Notes on a Minibinder for a Tautomerase Family Protein

The target is a tautomerase family protein from the bacterium Herbiconiux; the chain used here may be one domain of it. The binder is a minibinder, a small designed protein of 92 residues.

Target sequence: MPVINATVVAGTYDAAEKGALIAGFTNAVVAVKGEGVRPFVTVLLNEVDSGDWGGGGDRITTELVLGAIAAGNEAAAPVTADV

Starting binder sequence: SAISVEREIEENDDNTVTGTLTVYFANGPGPPPGVAAMQVTVTMDIDDSDDSDDDDSDNDDDYETALEILRLIAKVIIDILEKKAAALAAKS

In silico complex, binder last:
């Protein structure tokens, strides 16, 4: 039974975006394993309260993540899909 | 680069495989590769399917299955983040 745990900073994503993440992650598993797996795919969105996420000892807030996302569109080439 | 994704795959002692994606936002605070502010793990049973043999490998090992799922998940994340970034920039 595939289990997907996604952890994000709370307040970064609205309900529609969270729905798209859940649907997209489920579809990714189904695309590889077939439609028969769909009812067994579990997606958990874990939201960590703003400031409760630590990075290098610094508290990561919703506003910081939103700013970084917005600045990414402005400042750089699109992210490569070669992962 | 604005967004980067790191992948790891690990076979666990309990006959499962776990893939981990860490999403870095390069223009956020902190040192390169940026701030890690999304993490996604995928855990699946290793189905040692012996009803597939080695003749055409259409039932590849569970490692390759996990890797492909992680690739598709990364694409979903990148697509959503690109749309979100454009929407946020338009409002700023």
């Amino acid at each position: 039974m595939p289990v997907i745990n996604a952890t994000v900073v709370a307040g970064t994503y609205d309900a529609a975006e969270k729905g798209a993440l859940i649907a997209g992650f489920t579809n990714a598993v189904v695309a590889v394993k077939g439609e028969g797996v769909r009812p067994f795919v579990t997606v958990l969105l874990n939201e960590v309260d703003s400031g409760d996420w630590g990075g290098g000892g610094d508290r990561i807030t919703t506003e910081l993540v939103l700013g970084a996302i917005a600045a990414g569109n402005e400042a750089a080439a699109p992210v490569t899909a070669d992962v | 680069s604005a967004i980067s994704v790191e992948r790891e795959i690990e076979e666990n002692d309990d006959n499962t495989v776990t893939g981990t994606l860490t999403v870095y936002f390069a223009n956020g605070p902190g040192p390169p590769p940026g701030v890690a502010a999304m993490q996604v793990t995928v855990t699946m049973d290793i189905d040692d399917s012996d009803d597939s043999d080695d003749d055409d490998s259409d039932n590849d090992d569970d490692y390759e299955t996990a890797l492909e799922i992680l690739r598709l998940i990364a694409k979903v994340i990148i697509d959503i983040l690109e749309k979100k970034a454009a929407a946020l920039a338009a409002k700023s």

The site on the target combines a strand (Val3 to Val9), two helices (one including Glu17 to Lys33, the other Leu64 to Ala71) and nearby loops. Most of it is greasy, with a few charged residues such as Glu17 and Lys33. In the starting design, the binder's third strand pairs with the target's strand through backbone hydrogen bonds, at Gln39, Thr41 and Thr43. The binder's long helix lays Ile69, Leu72, Ile73, Val76, Ile77 and Ile80 along the first target helix, and Lys84 reaches Glu17.

Structures and binding effects alike are computed here, not measured, and any of them could be wrong. Each candidate changes the parent, the best design so far, and replaces it only if it is predicted to bind better.

1. Consider S1L/Q39T/V40L/K84Y. Relative to the parent, the predicted affinity of this binder for the target is lowered, so the parent stays. In the parent, Lys84 on the binder's helix forms a salt bridge with the target's Glu17 and a hydrogen bond to the backbone of Thr12. Tyr84 keeps the hydrogen bond and adds a contact with Leu66, but it has no positive charge to offer Glu17, which probably costs something. The other substitutions gain contacts: Leu1, in a loop, with Gly72, Ala77 and Val79; Thr39, on strand 3, with Trp53; and its neighbor Leu40 with Ile4. These gains do not rescue the candidate.

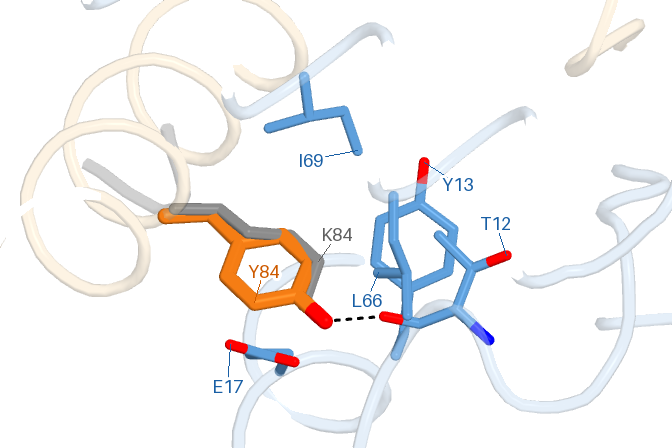
K84Y, with the old side chain in gray, the new one in orange and target residues Thr12, Tyr13, Glu17, Leu66 and Ile69 in blue. The close-ups each come from a single predicted structure, whose polar contacts are dashed; the text counts only contacts that most of the models share.

2. Re: V5Y/D55K on this binder: it is predicted to bind the target just like the parent, which is kept. Residue 5 lies on the binder's first strand and residue 55 at the start of its helix. Neither has a steady contact with the target before or after the change. With nothing touched, a null result is the natural expectation, and it says little about how tyrosine would behave at position 5 if it did reach the target.

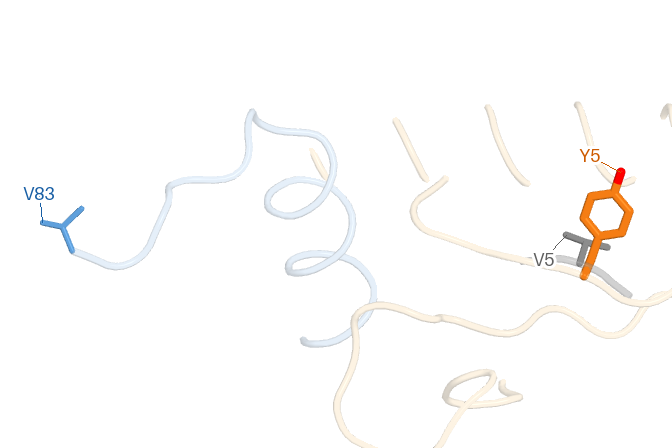
V5Y, drawn with target residue Val83.

3. Of the two, the parent and the I3V/A37L/I80W/K84M variant, the better predicted binder of the target is the parent. Met84 still lies against Tyr13, Glu17 and Ile69, but the salt bridge to Glu17 and the hydrogen bond to Thr12 are gone. Trp80, on the helix, trades Ala20 for Tyr13 and Glu17, and its side chain bonds to the backbone of Glu17. On strand 3, Leu37 only grazes its surroundings, where Ala37 had rested on Val65. Residue 3, in a loop, has no steady contact either way. The loss of charge at position 84 is again a plausible cost, though the larger side chains at 37 and 80 may share the blame.

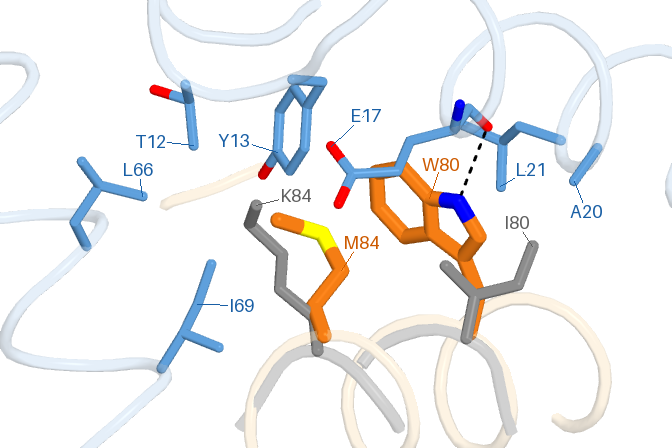
K84M and I80W, with target residues Thr12, Tyr13, Glu17, Ala20, Leu21, Leu66 and Ile69.

4. The entry for I3K/F25M/I77V/A85S lists its predicted effect on binding as null, and the parent remains. Met25, on strand 2, covers the target's Ala68 and Ile69 as Phe25 did, and Val77, on the helix, still meets the target's Phe25. Ser85, near the end of the helix, gains hydrogen bonds to Asn73 and to the backbone of Ile69 and Ala70, while Lys3 gains one to Asn73. Elsewhere, Ala36 loses its backbone hydrogen bond to Trp53 and Ala37 its contact with Val65. Gains and losses may offset one another.

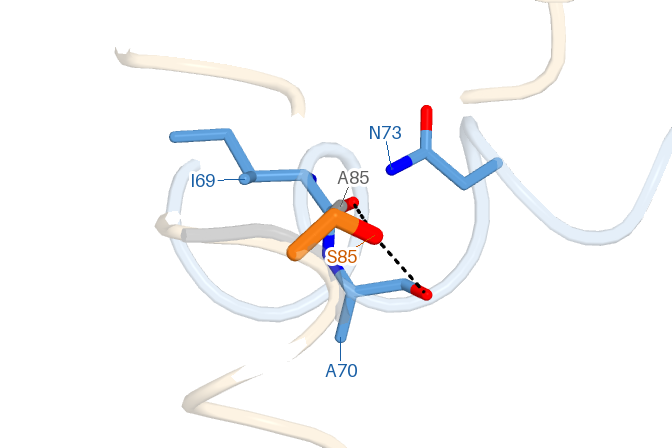
A85S, with target residues Ile69, Ala70 and Asn73.

5. What V5Y/V35F produces, where the target is concerned, is tighter predicted binding, and both substitutions are carried forward. At the start of strand 3, Val35 had touched only Ile60. Phe35 covers Ile60, Leu64, Val65 and Ala68, and a larger greasy side chain plausibly suits this greasy patch. Tyr5 now also engages the target, resting on Ala77 and Pro78 and pairing through its backbone with Ala77 and Val79. The two arrive together, so neither can be given sole credit.

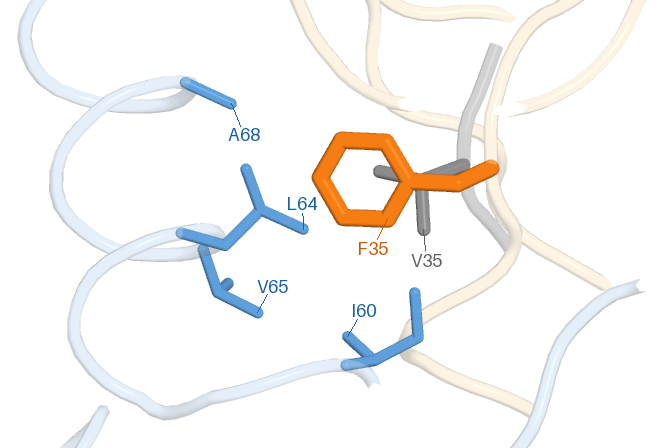
V35F, with target residues Ile60, Leu64, Val65 and Ala68.

6. Variant I3P/E6S/F25L/L88Q is annotated as affinity-lowering, again by prediction, and the parent stays. Pro3 loses the contact Ile3 had with Ala76. Ser6, on strand 1, gives up Val79, although it also removes a negative charge that sat close to the target's Asp82. Leu25 keeps Ala68 but not Ile69, and Gln88, near the end of the helix, keeps Ala70 but not Ile69. Smaller or more polar side chains probably cover Ile69 less well, but the share of each substitution is unknown.

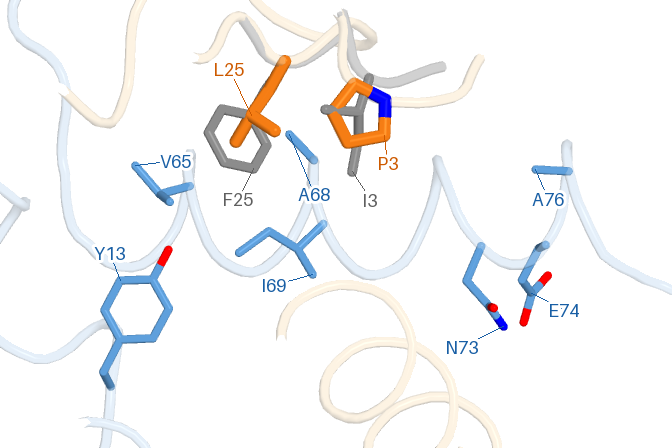
F25L and I3P, with target residues Tyr13, Val65, Ala68, Ile69, Asn73, Glu74 and Ala76.

7. Consider P29N/Q39W. Relative to the parent, the affinity of this binder for the target is predicted to be lowered, and neither substitution is kept. Pro29, in a loop, rests on Asp58 and Leu64; Asn29 touches nothing steadily. Trp39 preserves the backbone pairing with Thr7, yet for all its size it gains only a contact with Thr7 itself, and the neighboring Val40 lets go of the target's Phe25. The loss at position 29 and the bulk at 39 are both possible causes.

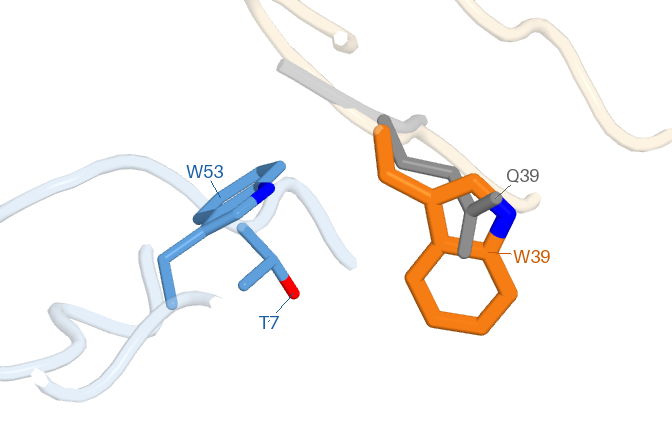
Q39W, with target residues Thr7 and Trp53.

8. Re: A37Q/T65P/L72V/I77V on this binder: it is predicted to bind the target more loosely, so the parent is retained. The whole binder shifts in the model. Gln37 loses Val65 and merely brushes its neighbors, a poor exchange for a polar side chain in a mostly greasy region. On the helix, Pro65 touches the target no better than Thr65 did, while Val72 and Val77 keep their contacts with Ala28 and Phe25. Pro29 also comes away from Asp58 and Leu64. The shift makes it impossible to single out one substitution.

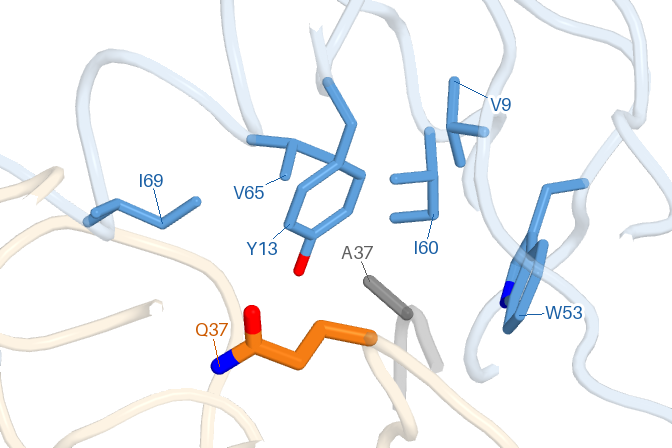
A37Q, with target residues Val9, Tyr13, Trp53, Ile60, Val65 and Ile69.

9. Of the two, the parent and the Q39I/M44D/D47E/I73F variant, the better binder of the target is predicted to be the variant, and all its substitutions are carried forward. Ile73, mid-helix, had met only the target's Phe25; Phe73 also reaches Ile4, Ala28 and Val29. Ile39 keeps the backbone pairing with Thr7 and adds Trp53. Near the end of strand 3, Asp44 replaces a methionine beside Lys33 with an opposite charge, forming a salt bridge, and bonds to the backbone of Met1. Glu47, in a loop, has no steady contact. Better greasy cover and better charge pairing both fit the result, but they are not separated.

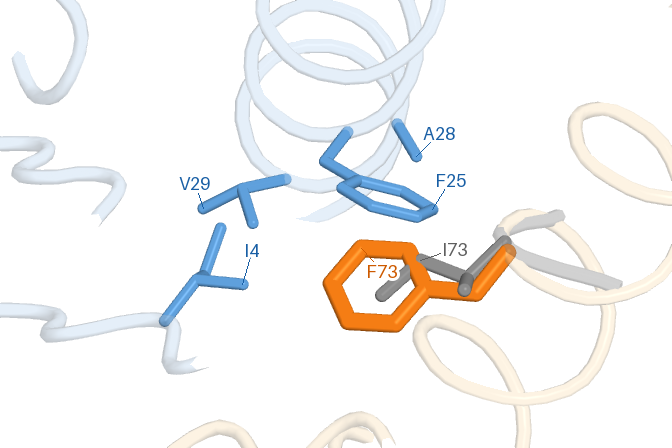
I73F, with target residues Ile4, Phe25, Ala28 and Val29.

10. The entry for N27Q/F35W/A37S/A85R lists its predicted effect on binding as unfavorable, and the parent stays. Phe35 sits on Ile60, Leu64, Val65 and Ala68. Trp35 keeps Ile60 but otherwise lies over Gly55, Gly56 and Asp58, so the greasy patch is largely uncovered. Ser37 loses Val65, Arg85 exchanges Asn73 for Ala70 and Gly72, and Gln27, in a loop, makes only glancing contact, as Asn27 did. The binder also shifts in the model. Trp35 may simply be too large for the place phenylalanine fills, though the other changes cloud that reading.

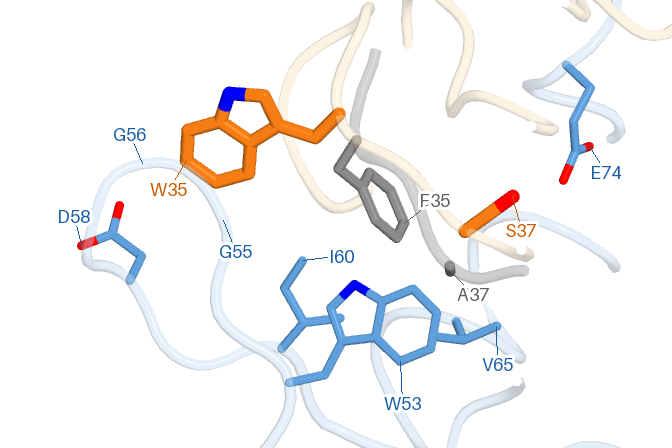
F35W and A37S, with target residues Trp53, Gly55, Gly56, Asp58, Ile60, Val65 and Glu74.

11. What I3V/R7E produces, where the target is concerned, is unaltered predicted binding, and the parent is kept. Val3 is shorter than Ile3 and loses Ala76. Residue 7, on strand 1, has no steady contact in either form. Tyr5 also loses its contacts with Ala77 and Pro78 and its backbone pairing with Val79. That these losses leave the prediction unchanged suggests that this edge of the interface contributes little.

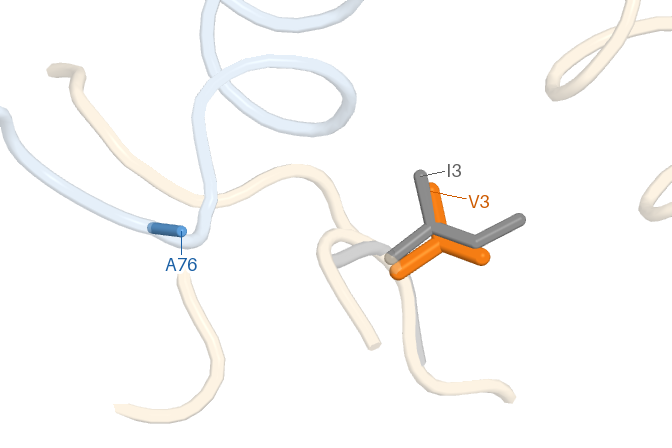
I3V, with target residue Ala76.

12. Variant I3V/E68K is annotated as affinity-preserving, once more a prediction, and the parent stays. Val3 loses Ala76 again, and Tyr5 its pairing with Val79. On the helix, Lys68 lies against Val32 just as Glu68 did. Reversing the charge here appears to matter little, perhaps because the contact is with an uncharged valine.

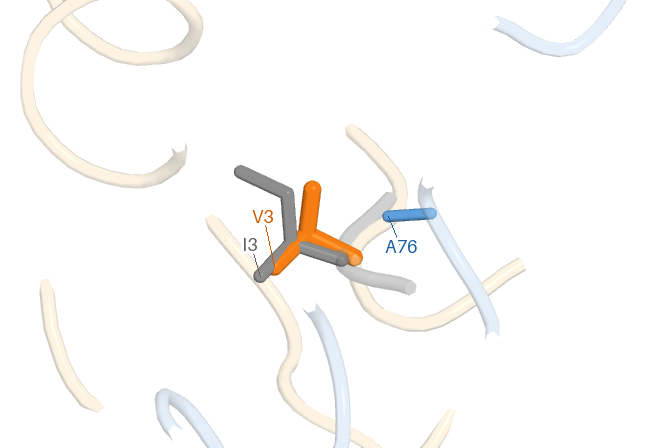
I3V, here from the candidate that also carries E68K, with target residue Ala76.

13. Consider Y5H/E6I/A26G/I80K. Relative to the parent, the predicted affinity of this binder for the target is lowered, and the parent is kept. Lys80 still lies on Ala20 and Leu21, but a charged side chain is a poor match for these greasy neighbors. On strand 1, His5 loses everything Tyr5 held and Ile6 touches nothing steadily. Gly26, in a loop, grazes Ala68 as alanine did. Phe25 and Pro29 each lose a contact too. Lysine at 80 is a reasonable suspect, not a proven one.

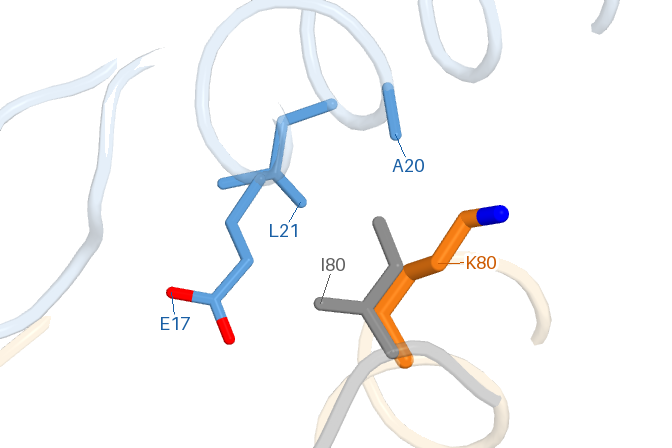
I80K, with target residues Glu17, Ala20 and Leu21.

14. Re: I3V/A36P on this binder: it is predicted to bind the target just like the parent, which remains. Pro36, on strand 3, keeps the backbone hydrogen bond to Trp53 that Ala36 made. Val3 loses Ala76, and Tyr5 comes away from Ala77, Pro78 and Val79. As before, loosening this edge leaves the prediction level.

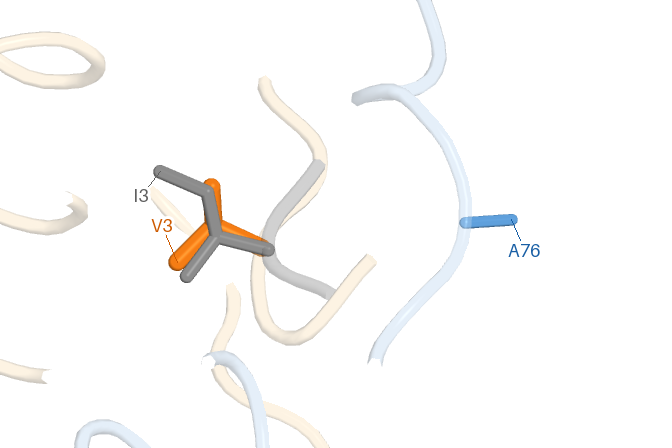
I3V, here from the candidate that also carries A36P, with target residue Ala76.

15. Of the two, the parent and the S4P/Y24N/F25I/I77Y variant, the better binder of the target is, by prediction, the parent. Ile25 keeps Ala68 and Ile69 but loses Val65. Tyr77 abandons the target's Phe25 and instead contacts and hydrogen-bonds Tyr13. On the binder's first two strands, Pro4 loses a glancing touch on the 76 to 79 loop, and residue 24 has no steady contact in either form. Giving up greasy contact with Phe25 may hurt, but the contacts do not settle which substitution is responsible.

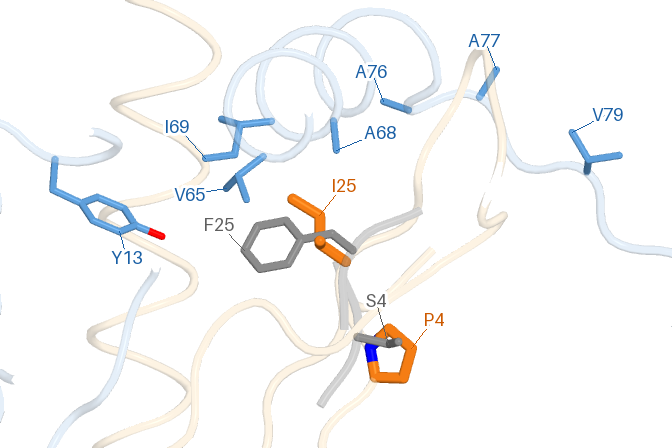
F25I and S4P, with target residues Tyr13, Val65, Ala68, Ile69, Ala76, Ala77 and Val79.

16. The entry for A36P/D45H/L72V/E82K lists its predicted effect on binding as null, and the parent stays. Pro36 again keeps the bond to Trp53, and Val72 still rests on Ala28. His45, at the end of strand 3, loses the hydrogen bond that Asp45 made to the backbone of Met1, and the neighboring Asp44 loses its own bond there. Lys82, on the helix, only brushes Asn73. The bonds to Met1 therefore look dispensable, at least in this combination.

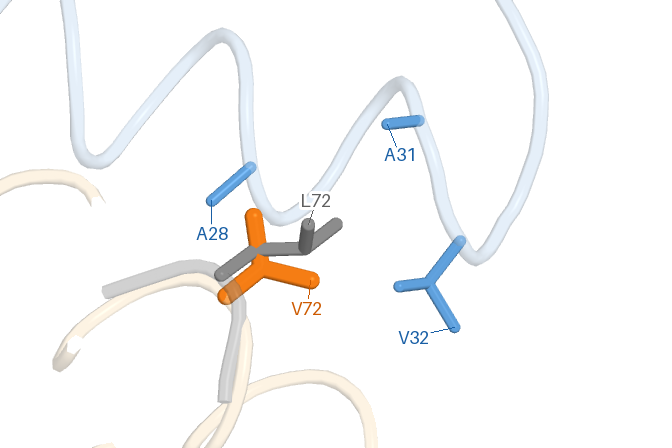
L72V, with target residues Ala28, Ala31 and Val32.

17. What I69V/I80L produces, where the target is concerned, is unaltered binding, as far as the prediction goes, and the parent is kept. Val69, on the helix, keeps Val32 but loses Val29. Leu80 leaves Ala20 for Tyr13 and Glu17 and stays on Leu21. Both substitutions exchange one greasy side chain for another of similar character, which fits a level result.

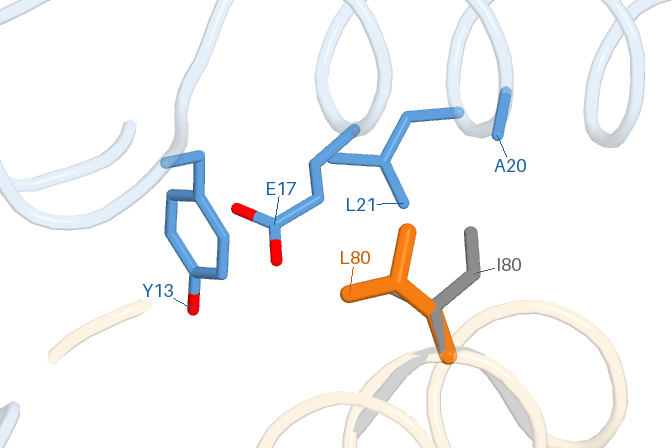
I80L, with target residues Tyr13, Glu17, Ala20 and Leu21.

18. Variant F25L/L88F is annotated as affinity-preserving, on the same predicted footing, and the parent stays. Leu25 loses Val65 but keeps Ala68 and Ile69. Phe88 holds Ile69 and Ala70 and adds Leu66. The larger side chain at 88 may make up for the smaller one at 25, though the pair was not separated.

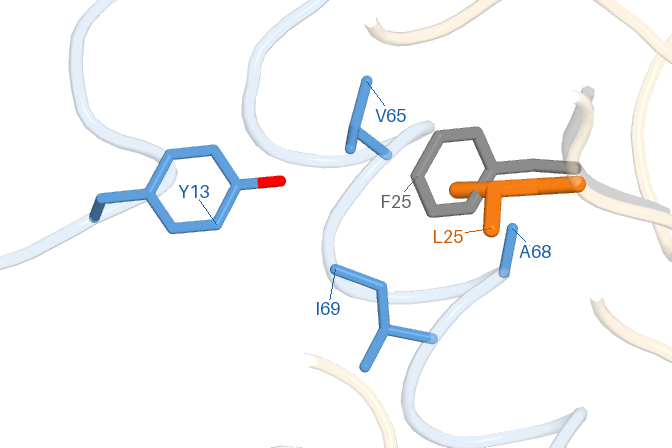
F25L, with target residues Tyr13, Val65, Ala68 and Ile69.

19. Consider M38I/I80F. Relative to the parent, the affinity of this binder for the target is predicted to be neither raised nor lowered, and the parent stands. Ile38, on strand 3, keeps Val8 but loses Tyr13. Phe80 picks up Tyr13 and Glu17, keeps Leu21 and gives up Ala20. Tyr13 thus loses one greasy partner and gains another, which may be why the result is level.

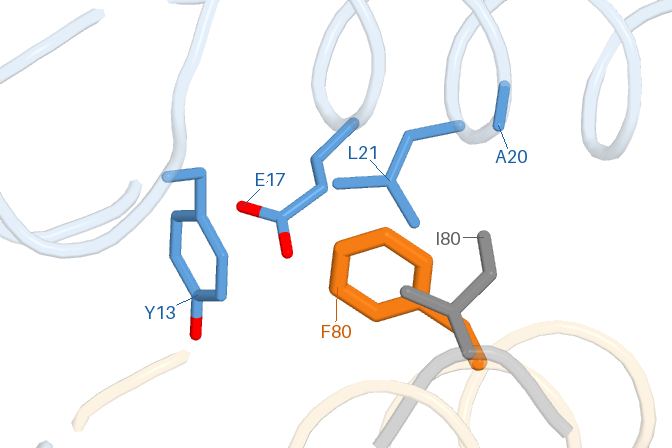
I80F, with target residues Tyr13, Glu17, Ala20 and Leu21.

The best design overall is therefore the candidate of paragraph 9. It carries V5Y, V35F, Q39I, M44D, D47E and I73F, and it is predicted to bind better than the starting design.

Final binder sequence: SAISYEREIEENDDNTVTGTLTVYFANGPGPPPGFAAMIVTVTDDIEDSDDSDDDDSDNDDDYETALEILRLFAKVIIDILEKKAAALAAKS

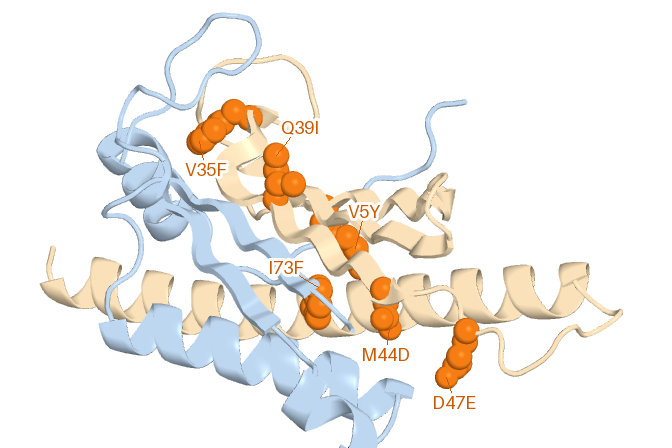
The whole final complex, target in pale blue and binder in pale orange, with the side chains that differ from the start shown as orange spheres.

What does this target want from a binder? The predictions favor a strand that pairs with Val3, Asn5 and Thr7, beside a helix with a greasy face against Ala20, Leu21, Phe25, Ala28 and Val32. They favor phenylalanine at 35, over Ile60, Leu64, Val65 and Ala68, and at 73, over Ile4, Phe25, Ala28 and Val29, though each arrived with other substitutions. Isoleucine at 39 and aspartate at 44, facing Lys33, belong to the same improved design and share that doubt.

Position 80 accepts leucine or phenylalanine, while tryptophan and lysine appear only in weaker candidates. Position 25 accepts methionine or leucine in some combinations. Lysine at 84 is worth keeping: both replacements lose the salt bridge to Glu17, and both candidates are predicted to be weaker. Alanine at 37 is also the safer choice, since leucine, glutamine and serine all fall in weaker candidates, though never alone.

The predictions advise against tryptophan at 35 or 39, and against polar or charged side chains on the greasy face of the helix. They are tolerant at the edge: valine at 3 and proline at 36 leave predicted binding level wherever they are tried without a more disruptive partner.